A nanobody against the YoeB interferase

The starting design was a nanobody of 122 residues, modelled against the putative mRNA interferase YoeB from Bacteroidota. Every structure and every statement about binding here came from computational prediction, with nothing measured.

The target sequence: MEVVYKEKALKDLLYWKKSGDLNAQHKISKLVYDIQLHPKTGLGKPEELKYELSGLWSRKIDKKNRLIYEIHKDCIHILSMLGHYSDK

The starting nanobody: QVQLQESGGGLVQAGGSLRLSCAAAGRIDSKYSMGWFRQAPGKEREFVGTMYLSSGRTYYADSVKGRFIISRDNAKNTVYLQMNSLKPEDTAVYYCAALRITIPILDVEYYWGQGTQVTVSS

A model of the two together, with the target as the first chain:
């Protein structure tokens, strides 16, 4: 499945690249690849989100950060990869 | 380095059509995707659609599926956004984007055009 990055996700990718945090960068790379193969299962404790975030999915990058995505018929939309949705 | 130039924006009545062009200058290979985002006043810039240059496959936001069509001219570094059945809610500044993202080795290049205004009157 192809991946579409929304603008927040593009900004977050640039953040991670500039941060020099190689562990997070490698984790993000593995998560994106894993999502493309099996969007609902696998690495990073996949979780379908509820309430106002219903329809979105989460994968764990590290303690403070999640990769948030949306599963579409032909592709994956990545919405963000910086911060935690429960910290609203 | 990549430079993007949009054209074709303007004023159009609801139900009408408009075709945007995005000419790319500089080094673009088949690993890029080229596509469109839009930003209405007071809103965040949102995804409209994209084309993967390696395959020619296109992907669209649900709000524009079936109405907007991305195509390219193989003889030019140009992609088009054909916008049909336009609605007032399509009013926005439309931005061309070129993205090259390599995931196994997180490498991110993205470029934006200047934007072109599209106004759909009721």
């Amino acid at each position: 499945m192809e991946v579409v990055y929304k603008e927040k996700a593009l900004k977050d990718l640039l953040y991670w690249k500039k941060s020099g945090d190689l562990n997070a960068q490698h984790k993000i790379s593995k998560l994106v690849y894993d999502i493309q193969l099996h969007p609902k299962t696998g690495l990073g404790k996949p979780e379908e989100l509820k309430y106002e975030l219903s329809g979105l999915w989460s994968r764990k990058i590290d303690k403070k950060n999640r990769l948030i995505y949306e599963i579409h018929k032909d592709c994956i939309h990545i919405l963000s990869m910086l911060g935690h949705y429960s910290d609203k | 380095q990549v430079q993007l130039q949009e054209s074709g924006g303007g004023l159009v009545q609801a139900g009408g059509s408009l075709r945007l062009s995005c000419a790319a200058a500089g080094r673009i290979d088949s690993k890029y995707s080229m596509g469109w985002f839009r930003q209405a006043p007071g809103k965040e810039r949102e995804f409209v659609g994209t084309m993967y240059l390696s395959s020619g496959r296109t992907y669209y936001a649900d709000s524009v599926k079936g109405r907007f069509i991305i195509s390219r001219d193989n003889a030019k570094n140009t992609v088009y956004l054909q916008m049909n059945s336009l609605k007032p809610e399509d009013t926005a500044v439309y931005y061309c984007a070129a993205l090259r993202i390599t995931i196994p080795i997180l490498d991110v290049e993205y470029y934006w055009g200047q934007g072109t205004q599209v106004t759909v009157s009721s």

Residues are numbered sequentially along each chain, without an antibody numbering scheme. The nanobody's CDR3 lay across the target's helices, with Leu99, Ile101, Leu106, Val108 and Tyr110 covering a patch formed by target Leu10, Leu13 and Leu14, and Ile103 reaching target Ser29 and Val32. From CDR2, Tyr52 and Tyr59 met the region around target Glu2. Framework residues Phe37, Arg45 and Trp112 surrounded target Glu7, while Phe47 rested on target Val4 and His77. Each new design was built on the best so far, the template, and compared with it.

Following Leu99 to Asp and Tyr110 to Pro, the target was predicted to be bound far less well than by the template. Both original residues had touched target Leu10, and Tyr110 also covered Leu14. The new design found no reliable placement. A charge beside leucine and a proline's constraint on the backbone could each have been responsible.

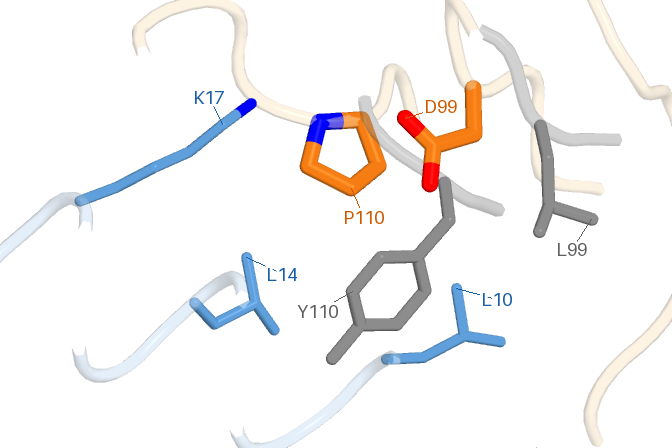
Leu99 to Asp and Tyr110 to Pro near target Leu10, Leu14 and Lys17, with old side chains gray, new ones orange and target residues blue. Here and below, any dashes link polar atoms that lie close in one sampled model; a bond that most other predictions lack is treated as absent in the text.

With Tyr52 to Leu, the computed affinity was lower than the template's. The tyrosine had leaned on target Glu2 and hydrogen-bonded to the backbone of Val3. With leucine, the complex could not be modelled with confidence, perhaps because this short aliphatic side chain offered neither a broad ring nor a polar tip.

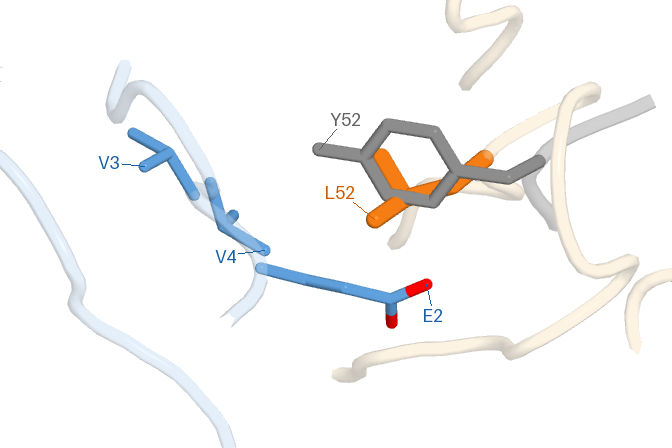
Tyr52 to Leu beside target Glu2, Val3 and Val4.

Tyr52 to Arg together with Ile103 to Leu seemed to help predicted binding. Arg52 gave up the backbone hydrogen bond but formed a salt bridge with target Glu2, while Leu103 sat on target Ser29 and Val32 as isoleucine had. The charge pairing was an appealing explanation, though neither substitution was tested alone. This design became the template.

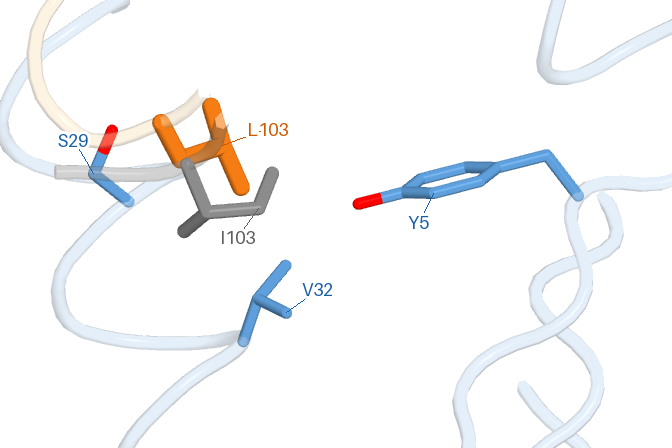
Ile103 to Leu among target Tyr5, Ser29 and Val32.

After Leu106 to Arg and Val108 to Leu, the target was expected to be held far more weakly. In the template, Leu106 lay against target Trp16 and Gln25, and Val108 against Leu13, Leu14 and Lys17. No dependable pose emerged for the pair. Arginine may have been unwelcome on a largely nonpolar surface near a lysine, or the larger leucine may have crowded the helix.

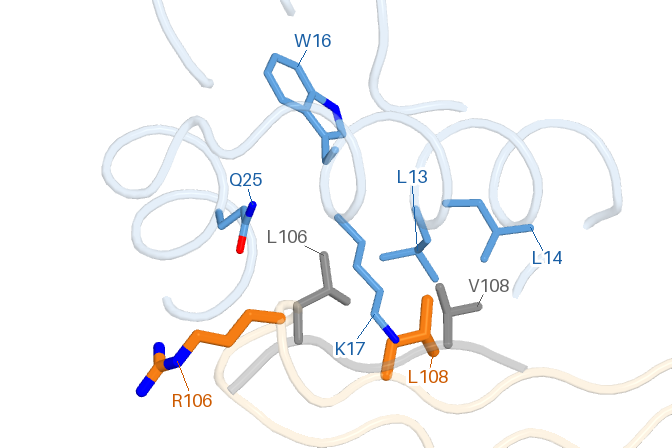
Leu106 to Arg and Val108 to Leu near target Leu13, Leu14, Trp16, Lys17 and Gln25.

The design with Tyr110 to Arg had a far lower predicted affinity than the template. Tyrosine had covered target Leu10, and this single substitution left the nanobody's position uncertain. Presumably the leucine patch needed a nonpolar partner, since burying a charged group there would cost its hydration and offer little in return.

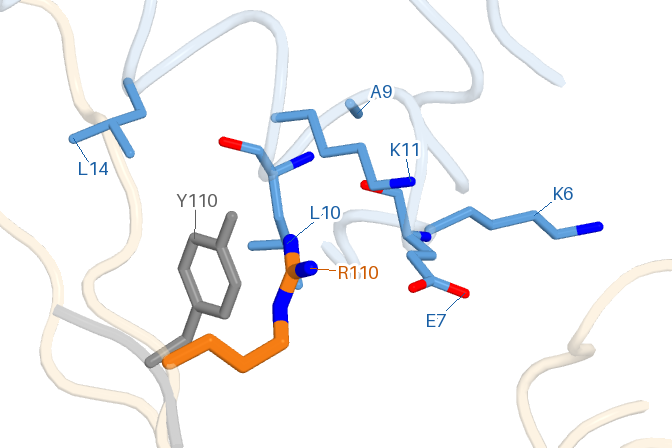
Tyr110 to Arg, laid onto the template's pose, near target Glu7, Leu10, Lys11 and Leu14.

Leu106 to Phe appeared to strengthen modelled binding. Where leucine had reached target Trp16 and Gln25, the ring also met Leu13, Lys17 and Ile28. The backbone of binder Val108 gained a hydrogen bond to target Lys17, and binder Trp112 reached Leu10, although binder Phe47 lost target His77. The larger, flat side chain probably filled the space between the helices more completely. Phe106 was carried forward.

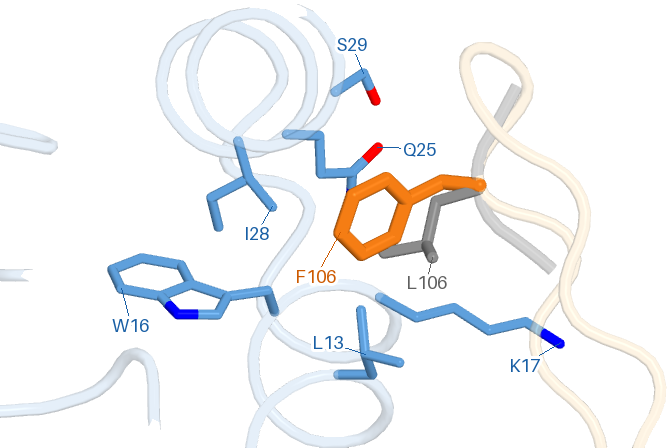
Leu106 to Phe among target Leu13, Trp16, Lys17, Gln25 and Ile28.

Following Leu99 to Val, the target was predicted to be bound better than by the template. Valine touched target Leu10 just as leucine had, so that contact alone did not explain the gain. Elsewhere, binder Val108 picked up target Leu14 and Lys17, and binder Phe47 recovered His77, while Trp112 left target Leu10. A smaller side chain may have let the loop settle more closely. Val99 joined the template.

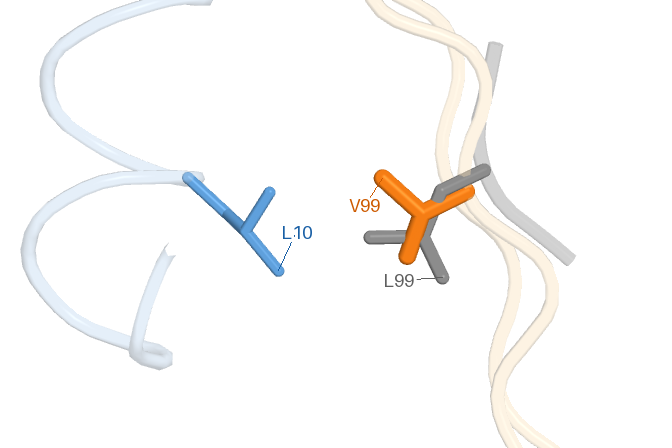
Leu99 to Val beside target Leu10.

With Tyr59 to Lys, the computed affinity fell far below the template's. Tyrosine had rested on target Glu2 and Cys75, but lysine found no lasting partner, despite the acidic residues in that region. The whole pose shifted, breaking the salt bridge from binder Arg52 to target Glu2 and the contacts of Val99 with target Leu10 and Val108 with target Leu14. Opposite charge was apparently no guarantee of a fit.

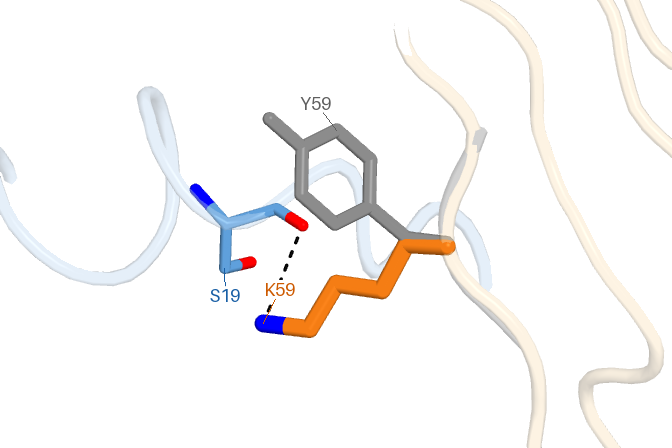
Tyr59 to Lys, with the old binder laid onto the new pose and target Ser19 drawn.

Arg52 to Phe with Tyr110 to Ile seemed to improve predicted binding. Phe52 traded the salt bridge for packing on target Glu2 and Val4, and binder Ser55 and Tyr59 now hydrogen-bonded to Glu2, plausibly making up for the lost charge. Ile110 kept tyrosine's contacts with target Leu10 and Leu14. In the framework, Phe37 gained target Leu10, while Phe47 lost His77 and Trp112 lost Glu7. The credit could not be divided, and both substitutions entered the template.

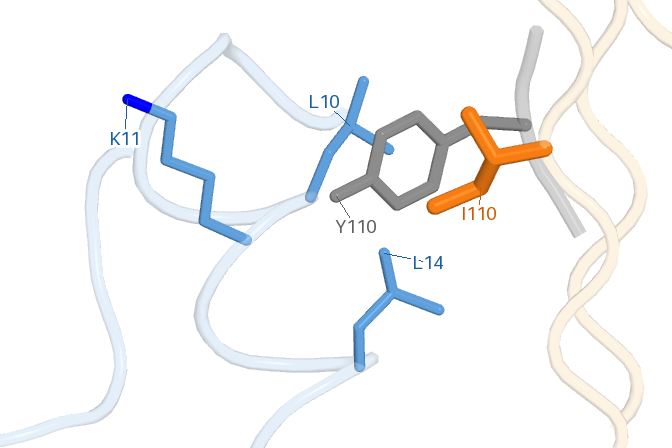
Tyr110 to Ile beside target Leu10, Lys11 and Leu14.

After Tyr59 to Asn and Phe106 to Asn, the target was expected to be bound less well. Asn59 hydrogen-bonded to target His77 and stayed on Cys75, but abandoned Glu2, Val4 and Asp74. Asn106 only grazed target Lys17, leaving the rest of the ring's site. Binder Ile105 took up target Leu13, yet the new contacts apparently did not repay the loss of both aromatic side chains.

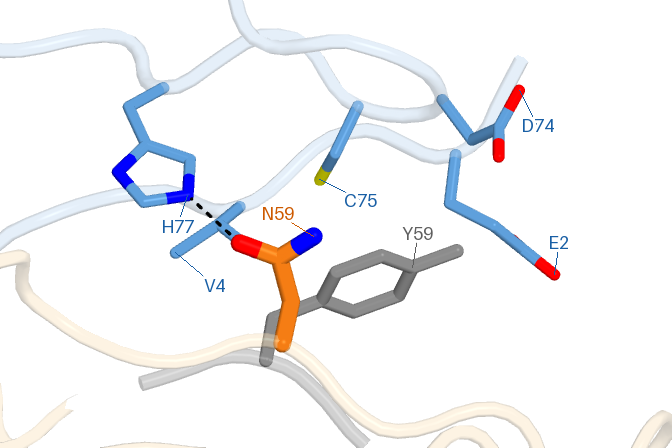
Tyr59 to Asn near target Glu2, Val4, Asp74, Cys75 and His77.

The design with Ile110 to Phe had about the same predicted affinity as the template. Either side chain covered target Leu10 and Leu14. The binder's framework contacts rearranged and its hydrogen bonds from Ser55 and Tyr59 to target Glu2 disappeared, with little net effect. The position seemed to accept a ring or a branched hydrocarbon, and the template kept isoleucine.

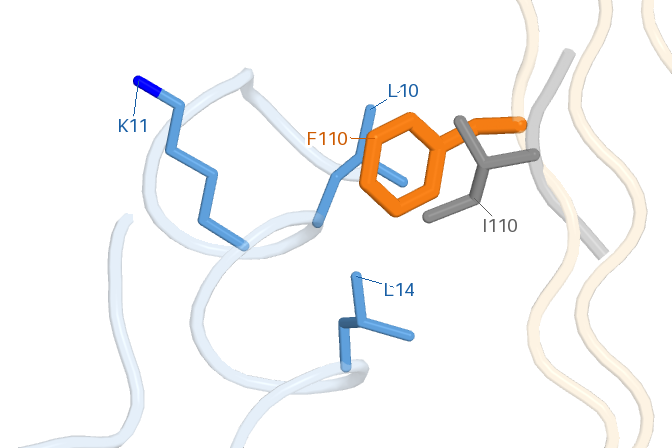
Ile110 to Phe beside target Leu10, Lys11 and Leu14.

Phe52 to Lys with Tyr59 to Thr appeared to hurt modelled binding badly. Lys52 scarcely reached target Glu2 and left Val4, forming no salt bridge like the earlier arginine's. Thr59 retained target Val4 and Cys75 but lost Glu2 and Asp74, and binder Ser55 also released Glu2. The likely cost was the collective loss of CDR2's hold on that glutamate.

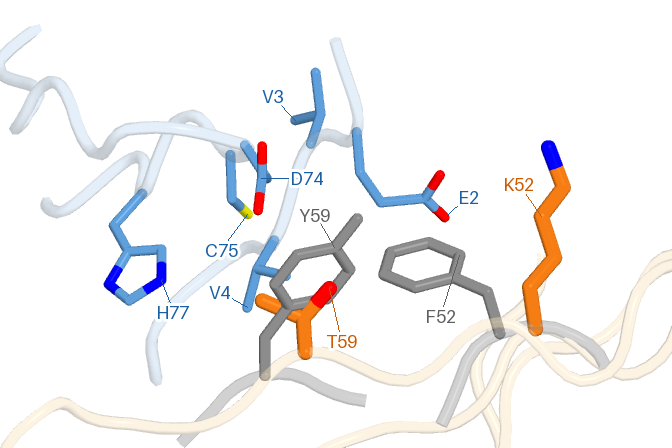
Phe52 to Lys and Tyr59 to Thr near target Glu2, Val4, Asp74 and Cys75.

Following Phe52 to Glu and Tyr59 to Leu, the target was predicted to be bound far more weakly. Glu52 made no stable contact, perhaps repelled by target Glu2, where phenylalanine had packed. Leu59 still touched target Glu2, Val4 and Cys75 but could not supply tyrosine's hydrogen bond. Binder Arg57 formed a salt bridge to Glu2, while binder Phe37 and Phe47 lost target Glu7 and Lys6, respectively.

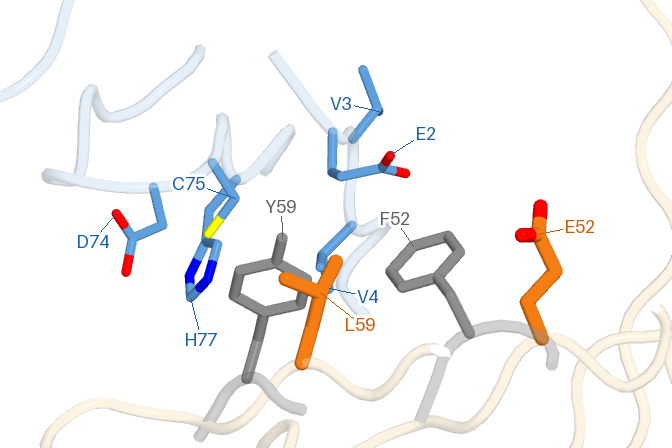
Phe52 to Glu and Tyr59 to Leu near target Glu2, Val4, Asp74 and Cys75.

With Phe106 to Lys, the computed affinity was lower than the template's. The backbone hydrogen bond to target Lys17 survived, but the ring's packing between the helices vanished. Binder Ile105 moved onto target Leu13, Gln25 and Ile28, which may have softened the loss. As a lone substitution, this supported the idea that the site preferred a bulky hydrophobic group.

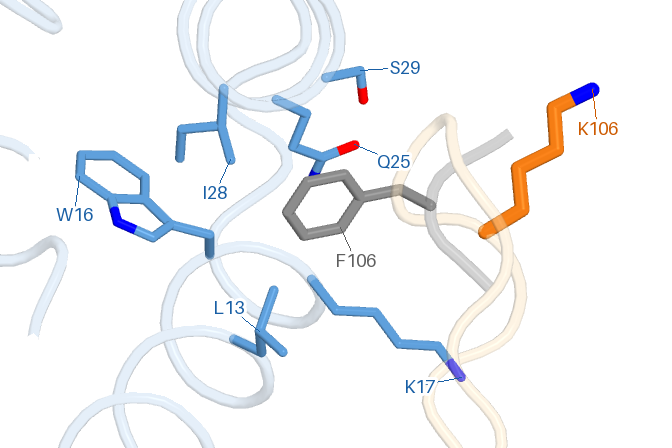
Phe106 to Lys among target Leu13, Trp16, Lys17, Gln25 and Ile28.

Tyr59 to Pro with Leu103 to Met looked roughly neutral for predicted binding. Pro59 held target Val4 and Cys75 while losing Glu2 and Asp74, and binder Arg57 came to rest on Glu2. Met103 took over leucine's place on target Ser29 and Val32. Tyr59 was thus apparently replaceable in this combination, though one substitution could have offset the other. The template stayed unchanged.

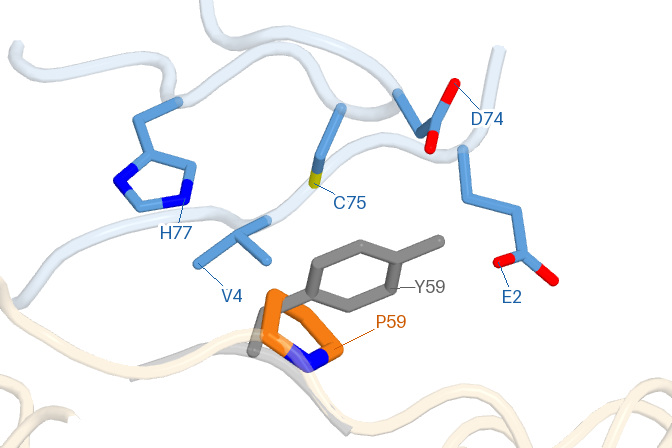
Tyr59 to Pro near target Glu2, Val4, Asp74, Cys75 and His77.

After Ser54 to Gly and Ile110 to Arg, the target was expected to be bound far less well. Ser54 had only brushed target Glu2, and glycine made no persistent contact. Arg110 kept target Leu10 but lost Leu14, and the framework salt bridge from Arg45 to target Glu7 broke. Given its earlier result alone, arginine was the likelier cause, although glycine may have contributed.

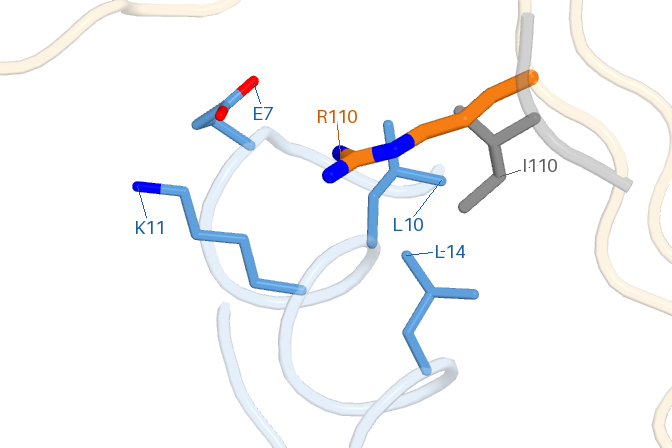
Ile110 to Arg near target Glu7, Leu10, Lys11 and Leu14.

The design with Ile101 to Val and Ile110 to Met had a lower predicted affinity than the template. Val101 still met target Tyr5 and Leu13, and Met110 still met Leu10 and Leu14, so these contacts did not explain the drop. Binder Phe37 and Trp112 both left target Leu10, suggesting that a shorter residue and a more flexible one together made a looser fit.

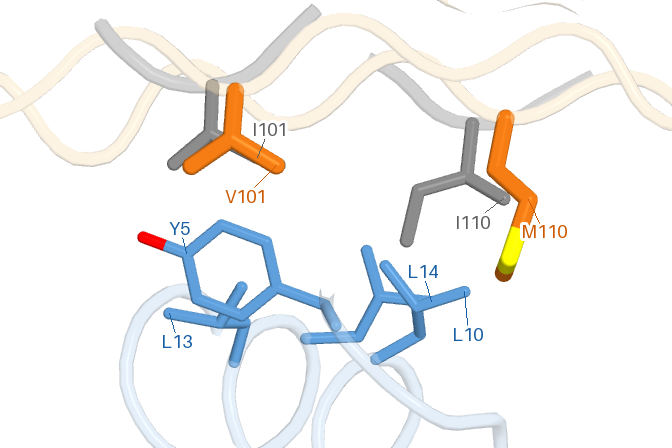
Ile101 to Val and Ile110 to Met near target Tyr5, Leu10, Leu13 and Leu14.

Phe52 to Tyr with Pro104 to Gly seemed to weaken modelled binding greatly. Tyr52 regained its hydrogen bond to the backbone of target Val3 but lost Val4. Pro104 had only skimmed target Ser29, yet with glycine there, binder Leu103 left Ser29 and Val32, and Ile101 left target Leu13. Proline may have been holding CDR3 in shape, though its effect was not isolated.

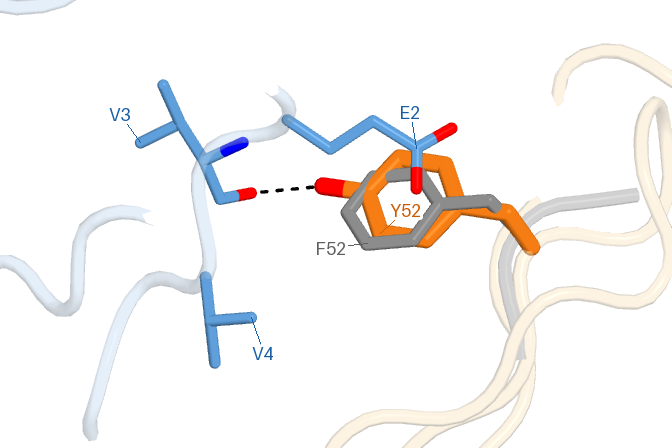
Phe52 to Tyr beside target Glu2, Val3 and Val4.

The best design overall carried Tyr52 to Phe, Leu99 to Val, Ile103 to Leu, Leu106 to Phe and Tyr110 to Ile. It was predicted to bind far better than the starting nanobody, with a confidently modelled interface.

Its sequence: QVQLQESGGGLVQAGGSLRLSCAAAGRIDSKYSMGWFRQAPGKEREFVGTMFLSSGRTYYADSVKGRFIISRDNAKNTVYLQMNSLKPEDTAVYYCAAVRITLPIFDVEIYWGQGTQVTVSS

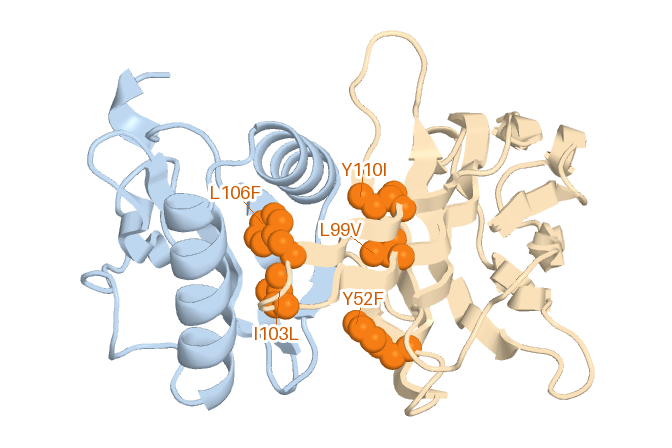
The whole final complex, with the target pale blue, the binder pale orange and the side chains that differ from the start as orange spheres.

Above all, the predictions favored hydrophobic cover of the target's helices. That meant phenylalanine at binder position 106, between target Leu13, Trp16 and Ile28, a compact valine at 99 against target Leu10, and isoleucine or phenylalanine at 110 over target Leu10 and Leu14. Binder Ile101, Leu103 and Val108 completed that surface, with Pro104 possibly bracing the loop. Around target Glu2 and Val4, the favored arrangement was Phe52 supported by Ser55 and Tyr59, although Arg52 and Pro59 were each accommodated in particular combinations. The framework contributed aromatic packing and the salt bridge from Arg45 to target Glu7.

The clearest things to avoid, according to the predictions, were arginine at binder position 110, lysine at 106 or 59, and leucine at 52. Paired substitutions also cast doubt on aspartate at 99, glutamate or lysine at 52, and glycine at 104. Across these models, close nonpolar packing served this target more dependably than added charge.